# Side chains at the interface: a minibinder for a DUF211 protein

## The starting design and how it sits

The starting design is a 93-residue helical minibinder that lays its fourth helix across strands and loops of the target, a DUF211 domain-containing protein from Candidatus Nanohaloarchaeota archaeon SVXNc. All structures and mutation effects described here come from computer prediction, with nothing measured in the laboratory.

Target sequence: MSKLRRVVLDVLKPHDPEILEFAQKTSELEGVKGTNTTLVENEKDVEKIKITVEGDGFSFEKVKETVENLGGSIHGIDQAICGERLVEEVSTPQD

Starting binder sequence: SSLLQRVREILEDSDLSEERKARVMRIAREQAGKIANAPKSEIGALYQESLRVLAEELRDNEKLSDRIHMAIHTAYMRWKKAGGKNAEKYFIQ

The predicted pose of the binder on its target:
Amino acid sequence: MSKLRRVVLDVLKPHDPEILEFAQKTSELEGVKGTNTTLVENEKDVEKIKITVEGDGFSFEKVKETVENLGGSIHGIDQAICGERLVEEVSTPQD
Amino acid sequence: SSLLQRVREILEDSDLSEERKARVMRIAREQAGKIANAPKSEIGALYQESLRVLAEELRDNEKLSDRIHMAIHTAYMRWKKAGGKNAEKYFIQ
Repeated sequence: MSKLRRVVLDVLKPHDPEILEFAQKTSELEGVKGTNTTLVENEKDVEKIKITVEGDGFSFEKVKETVENLGGSIHGIDQAICGERLVEEVSTPQD
Repeated sequence: SSLLQRVREILEDSDLSEERKARVMRIAREQAGKIANAPKSEIGALYQESLRVLAEELRDNEKLSDRIHMAIHTAYMRWKKAGGKNAEKYFIQ
């Protein structure tokens, strides 16, 4: 079975909890080696954040459950990398 | 507070025309009514439909759409955490 190596998630969250808790809780999941959370936009009662999760075969469903349990909603998936290694995107003339 | 109460607050805080506010509120009431009257097993799908319908109605106002989206999601999660009971409480009252 192909292993999930990275997902980049577009997430809407309430102001609490802080983005730090999203990073900490997702980084604690089995198979995750690290998580980056970045504030994209701060609204009156909603924050848009981008969550990058990298690892060696982690469960997307567990990441989703973690985000939702913190009150976040996954609005989209901007990137997914599967396989035995990370395959980075390359620039093309149509980027 | 219920989904409908929260939507009303969000719309009142917005700069939409009263006609637009009334239309969004009507759609929200319709979606909440469907959820409250549905068997528990169908509510997940109706929740997803409500997200889609209101995002389409508000496609020209991303900020307001995001606020409504979070109101719907929050009501749904509160309902789930309560054991999936009393949908009317979380979506209408």

In the middle of helix 4, binder M70 rests against target L12, K13 and V46, while binder H69 touches target L12 and H75 and hydrogen-bonds to S73. Farther along, binder H73 hydrogen-bonds to the backbone of target G72, and binder M77 lies against target E68.

The other end of the site is charged. Binder E62 and D66 form salt bridges with target K48, binder R6 and R67 with target D45, and binder D13 with target K44. Binder K63 lies against target E43.

Every mutation is made in the binder, and each design is built on and compared with the running best, initially this starting design.

## Design 1: E88K

E88K is predicted to leave binding about the same. Position 88 is on helix 5, where neither glutamate nor lysine keeps a steady contact with the target, which probably explains why reversing the charge matters so little. The mutation is not kept.

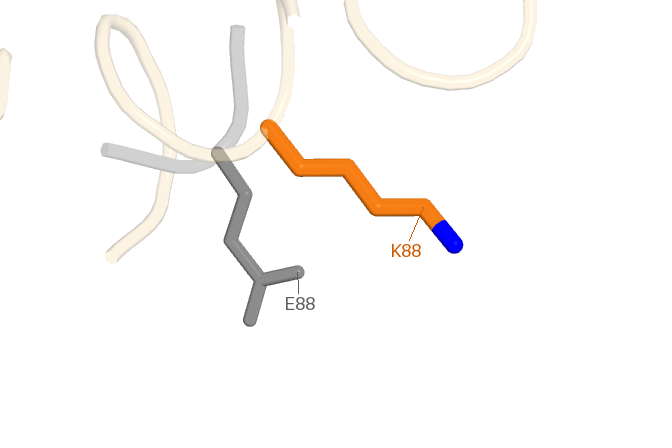
E88K is shown with the old side chain in gray and the new one in orange; target residues, blue in these close-ups, are too distant to appear. Here and below, any dashes link polar atoms that lie close in one sampled model; the discussion ignores those that don't recur across predictions.

## Design 2: K63R, R67Y and K81R

Together, K63R, R67Y and K81R are predicted to weaken binding. All lie on helix 4, where K63 touches target E43, R67 pairs with target D45, and K81 grazes target N69. The mutant cannot be placed reliably, so its contacts are unknown. Tyrosine cannot form arginine's salt bridge, a plausible cost, but the three effects cannot be separated. The starting design stays.

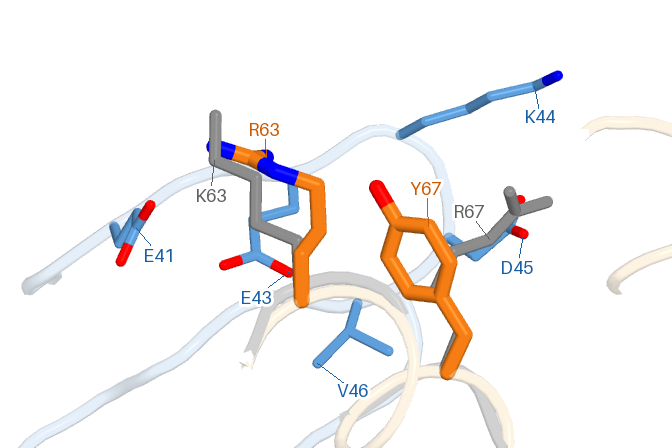
R67Y and K63R are drawn with target E41, E43, K44, D45 and V46.

## Design 3: L51I, M70L and M77L

Combining L51I, M70L and M77L is predicted to strengthen binding greatly. Position 51, on helix 3, has no steady target contact before or after. L70 keeps methionine's contacts with target K13 and V46 but trades L12 for P14, and L77 shifts from target E68 to N69.

Nearby, binder K63 gains a salt bridge with target E43, binder D66 a hydrogen bond to target H75, and binder H73 one to the backbone of target E68. Binder D13 stops resting against target K44. The shorter, branched leucines may seat the helix better, though this design cannot assign credit. It becomes the running best, and all three mutations carry forward.

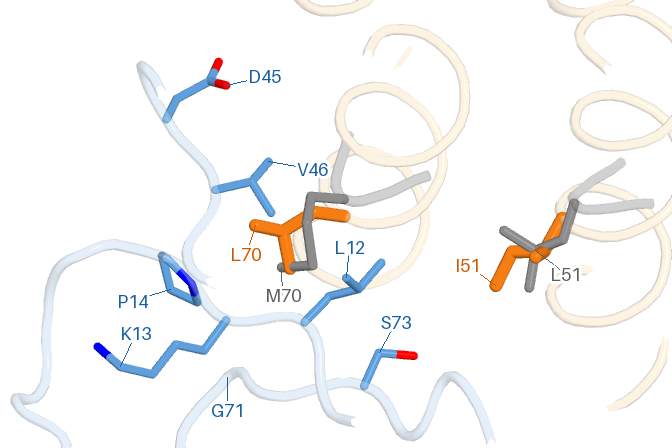
M70L and L51I appear with target residues including L12, K13, P14 and V46.

## Design 4: R6K, V24I and L70M

R6K, V24I and L70M are predicted to weaken binding sharply. K6 preserves the salt bridge with target D45, and position 24, on helix 2, stays off the interface. M70 retains leucine's partners and adds target L12, while binder L77 picks up target E68. However, binder R67 leaves target V46, and binder H73 loses its hydrogen bond to target E68 and its contact with G71. The helix may be sitting differently, and the set is dropped.

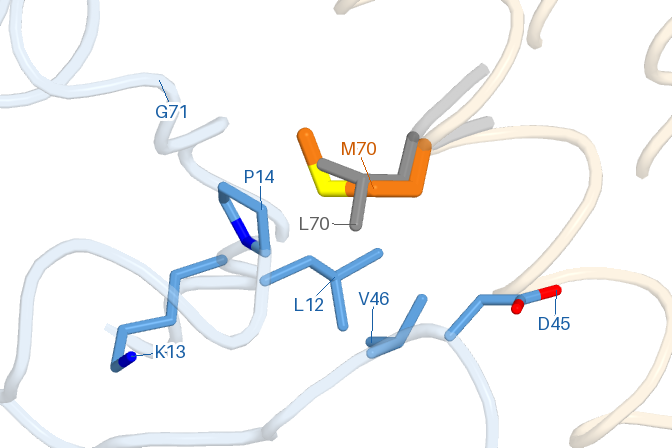
L70M is shown among target L12, K13, P14, D45, V46 and G71.

## Design 5: Q48E

Predicted binding hardly moves with Q48E. This helix 3 residue only brushes target K64 as either glutamine or glutamate. An acid near a lysine could be attractive, but no salt bridge forms, and Q48 is retained.

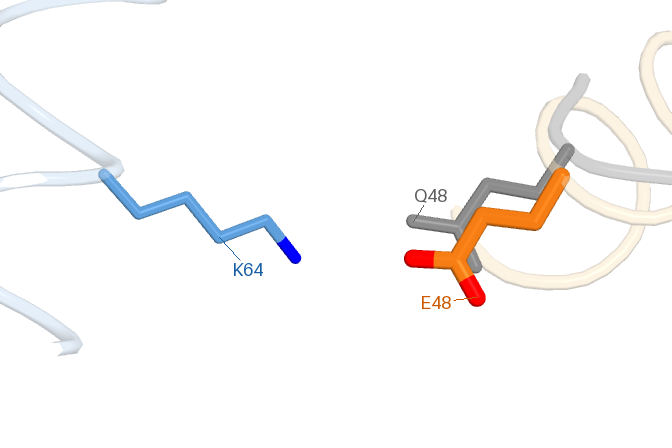
Q48E is drawn beside target K64.

## Design 6: Q5A

Q5A makes no appreciable difference to predicted binding. Alanine generally suits a helix, but neither side chain at this helix 1 position holds a contact with the target. The running best is unchanged.

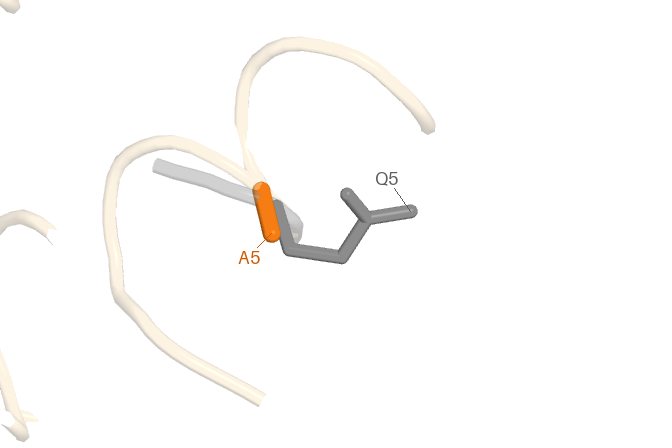
Q5A is shown with no target residue near enough to draw.

## Design 7: Q48N, H73N and L77M

With Q48N, H73N and L77M, predicted binding weakens greatly. N48 gives up the faint contact with target K64, and M77 returns from target N69 to E68. Binder H73 lies against target E68, G71, G72 and S73; asparagine keeps only the S73 contact and the hydrogen bond to the G72 backbone. Either helix 4 mutation could loosen this end of the interface, and none of the three is kept.

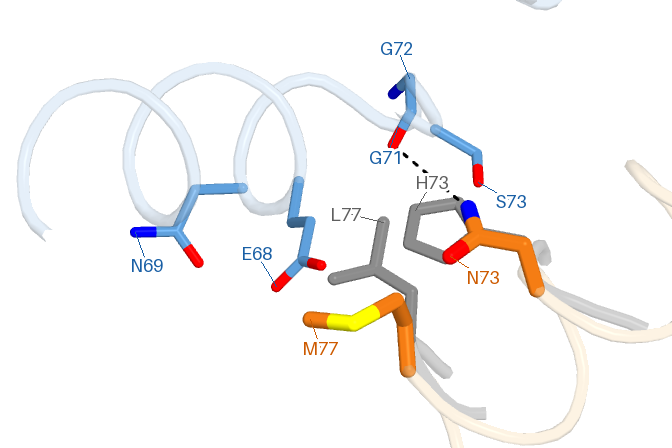
H73N and L77M appear with target E68, N69, G71, G72 and S73.

## Design 8: L70M

L70M alone is predicted to weaken binding severely. Methionine touches target L12 in place of P14. Binder D66 loses its hydrogen bond to target H75, and binder H73 loses its bond to the target E68 backbone and its contact with G71.

This isolates position 70: the mutation is enough to produce a loss like that of design 4. Since M70 does reach P14 in that design, that contact alone cannot be the explanation. More likely, leucine's compact shape positions the helix and its neighboring side chains better. L70 stays.

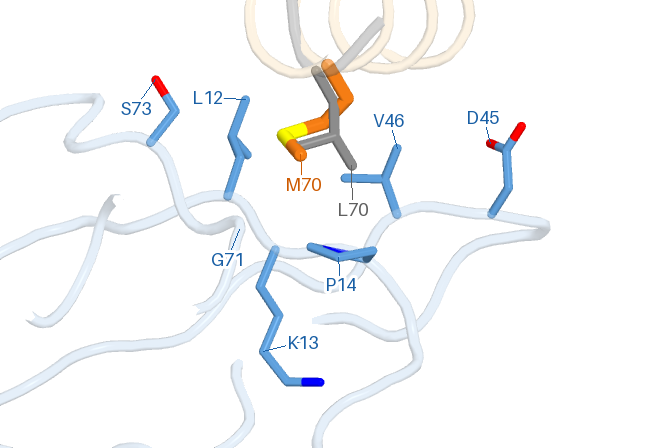
L70M is drawn with target residues including L12, K13, P14, V46 and S73.

## Design 9: D66Q, H69T and L70W

A large weakening of binding is predicted for D66Q, H69T and L70W, and no dependable bound arrangement emerges. Glutamine removes the charge that pairs with target K48. Threonine is much smaller than the histidine spanning target L12, S73 and H75, and tryptophan may crowd leucine's space by target K13, P14 and V46. Any of these could contribute, and all are discarded.

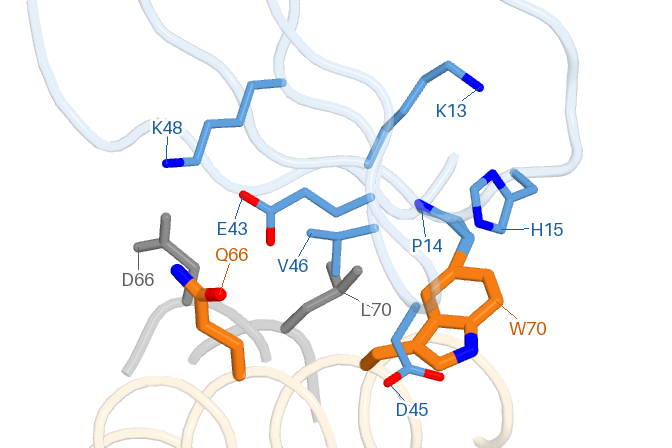
L70W and D66Q are shown with target residues including K13, P14, V46 and K48.

## Design 10: H73N

On its own, H73N is predicted to weaken binding. Asparagine hydrogen-bonds to the backbone of target G71 and G72, where histidine bonds to E68 and G72, and it rests against S73 alone. Glycines leave backbone exposed, and the shorter side chain may cover this surface less well despite finding polar partners. H73 is kept. The loss is smaller than in design 7, suggesting that the other mutations add to it there.

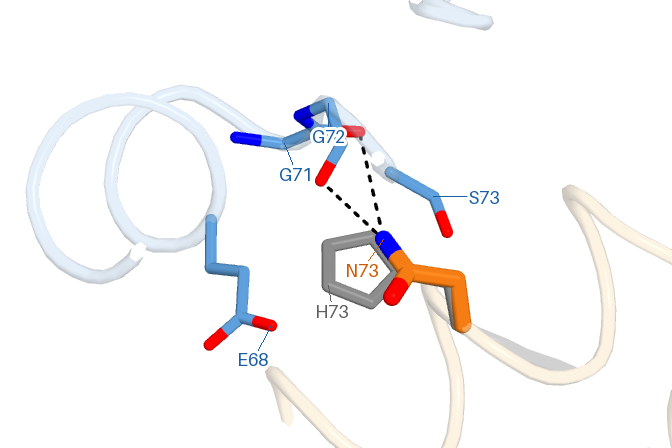
H73N appears beside target E68, G71, G72 and S73.

## Design 11: D13E, D66E and K81L

The set D13E, D66E and K81L is predicted to weaken binding. E13, on helix 1, still pairs with target K44 but also approaches the like charge of target D45. E66 keeps target K48 and L12 but loses the hydrogen bond to H75. L81 cannot supply lysine's hydrogen bond to the target N69 backbone. Preserving a charge evidently need not preserve its contacts, although no single cause is isolated. The running best stands.

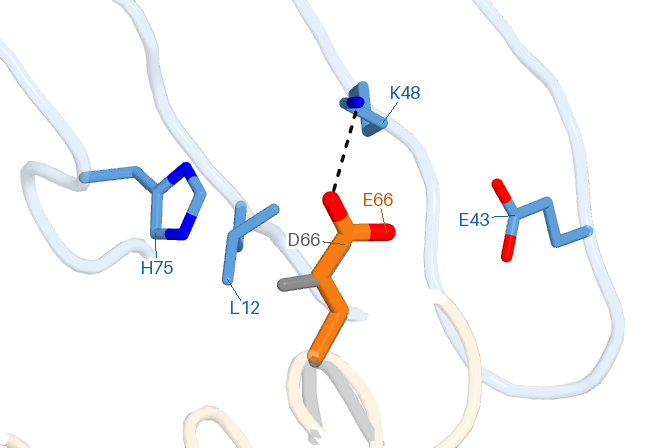
D66E is drawn with target L12, E43, K48 and H75.

## Design 12: R67E

Reversing a charge with R67E is predicted to weaken binding. Arginine forms a salt bridge with target D45, despite lying near the positive target K44. Glutamate still touches target V46 but now puts a negative charge beside D45, and binder K63 loses its salt bridge with target E43. Replacing attraction to D45 with repulsion is the likely cost, so R67 remains.

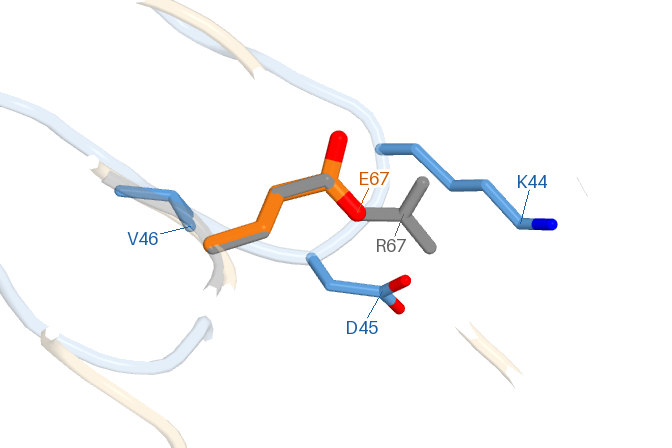
R67E is shown next to target K44, D45 and V46.

## Design 13: H73Q

H73Q leaves predicted binding essentially level. Glutamine rests against and hydrogen-bonds to target S73, giving up histidine's backbone bonds. Binder L70 gains target L12, while binder K63 loses its salt bridge with target E43 and binder K81 its bond to target N69.

These lost contacts therefore seem replaceable, and the contacts do not readily explain why glutamine fares better than asparagine. Its longer reach, closer to histidine's, may help. The running best keeps H73.

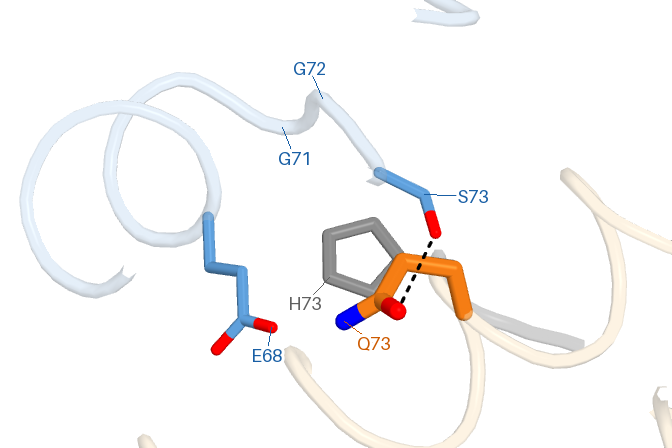
H73Q appears with target E68, G71, G72 and S73.

## Design 14: Y47R, L70F and K80R

Y47R, L70F and K80R together are predicted to weaken binding greatly, leaving the binder's placement uncertain. Y47, on helix 3, and K80, on helix 4, only skim target E68 and N69 respectively, whereas L70 is central. An aromatic ring fitting poorly against target K13, P14 and V46 would agree with design 9, but neither design tests it alone. Nothing carries forward.

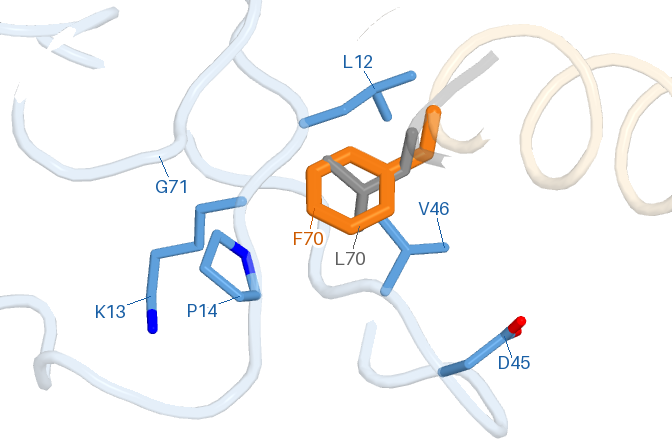
L70F is drawn among target L12, K13, P14, D45, V46 and G71.

## Design 15: E62K, L70M and L77M

Binding is predicted to weaken steeply with E62K, L70M and L77M. K62 replaces a salt bridge to target K48 with a clash of positive charges. M70 again trades target P14 for L12, and M77 leaves target N69 and scarcely reaches E68. Binder K63, R67 and H73 also lose contacts, and binder D66 nears the like charge of target E43. Because L70M alone causes a large loss, the cost of the other two is unclear. The set is dropped.

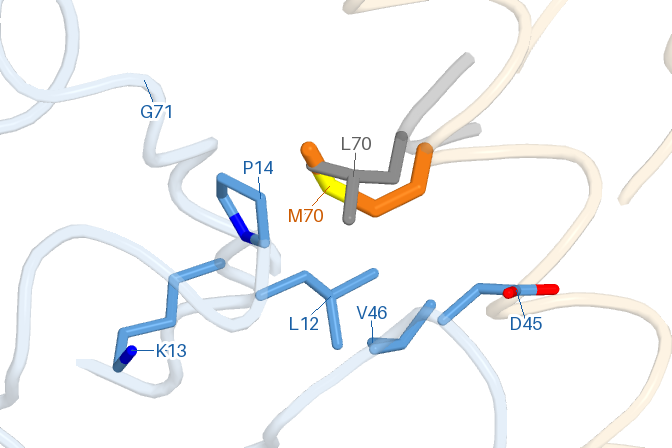
L70M is shown with target residues including L12, K13, P14 and V46.

## Design 16: Y47K

Y47K is predicted to strengthen binding. Like tyrosine, lysine makes only glancing contact with target E68, and binder H73 stops resting against target G72 while keeping its hydrogen bond there. The contacts do not explain the gain, though longer-range attraction between lysine and E68 is possible. This design becomes the running best, carrying K47 forward.

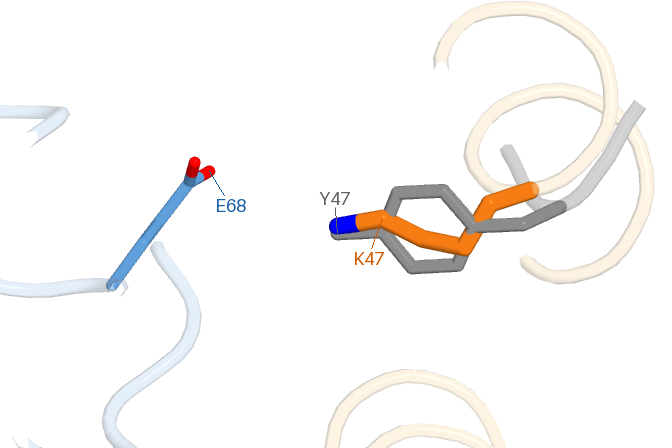
Y47K is drawn beside target E68.

## Design 17: R20K, E62Q and L77R

For R20K, E62Q and L77R, the prediction is much weaker binding. Position 20, on helix 2, remains away from the target. Q62 loses the salt bridge with target K48 and only brushes H75. R77 touches target G71 and hydrogen-bonds to the N69 backbone, while binder K81 loses its own bond there and binder H73 loses its E68 bond and G71 contact. Both ends of the interface change, so the cause is unresolved, and the mutations are not kept.

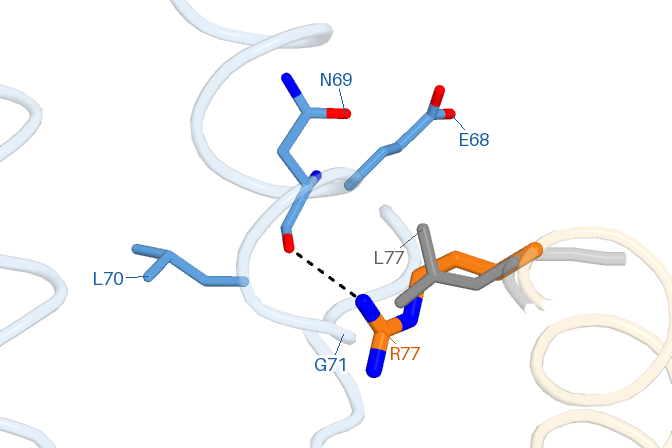
L77R appears with target residues E68, N69, L70 and G71.

## The final design

The overall best is design 16, which carries Y47K, L51I, M70L and M77L. It is predicted to bind far more strongly than the starting design, and its interface is modelled with confidence.

Final binder sequence: SSLLQRVREILEDSDLSEERKARVMRIAREQAGKIANAPKSEIGALKQESIRVLAEELRDNEKLSDRIHLAIHTAYLRWKKAGGKNAEKYFIQ

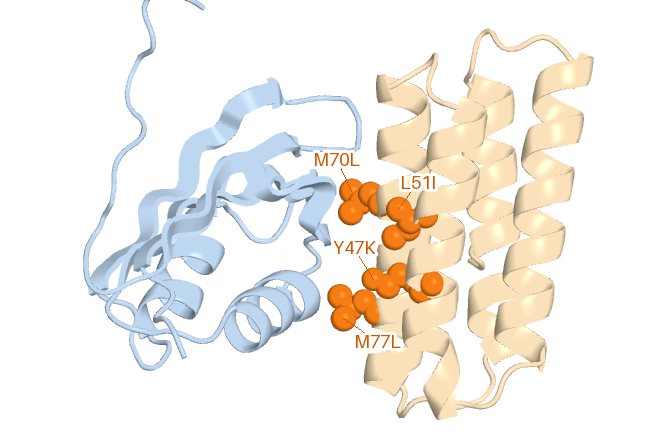
The final complex shows the target in pale blue, the binder in pale orange, and side chains that differ from the start as orange spheres.

## What this target wants from a binder

The predictions favor a helix centered on leucine at binder position 70, against target K13, P14 and V46. Methionine is clearly disfavored there, and aromatic residues appear only in combinations that fare badly. Alongside it, the preferred design has binder H69 spanning target L12, S73 and H75, and leucine at 77 against target N69, though neither is tested alone. Binder position 73 accepts histidine or glutamine, while the shorter asparagine is best avoided.

At the charged end, the predictions favor arginine over glutamate at binder position 67, facing target D45. With less direct evidence, they support keeping binder E62 and D66 opposite target K48, and binder R6 and D13 opposite target D45 and K44. At the rim, lysine is favored over tyrosine at binder position 47, near target E68, while the single changes at 5, 48 and 88 offer little. The main things to avoid are like charges facing target D45 or K48 and changes to the shape of the central leucine.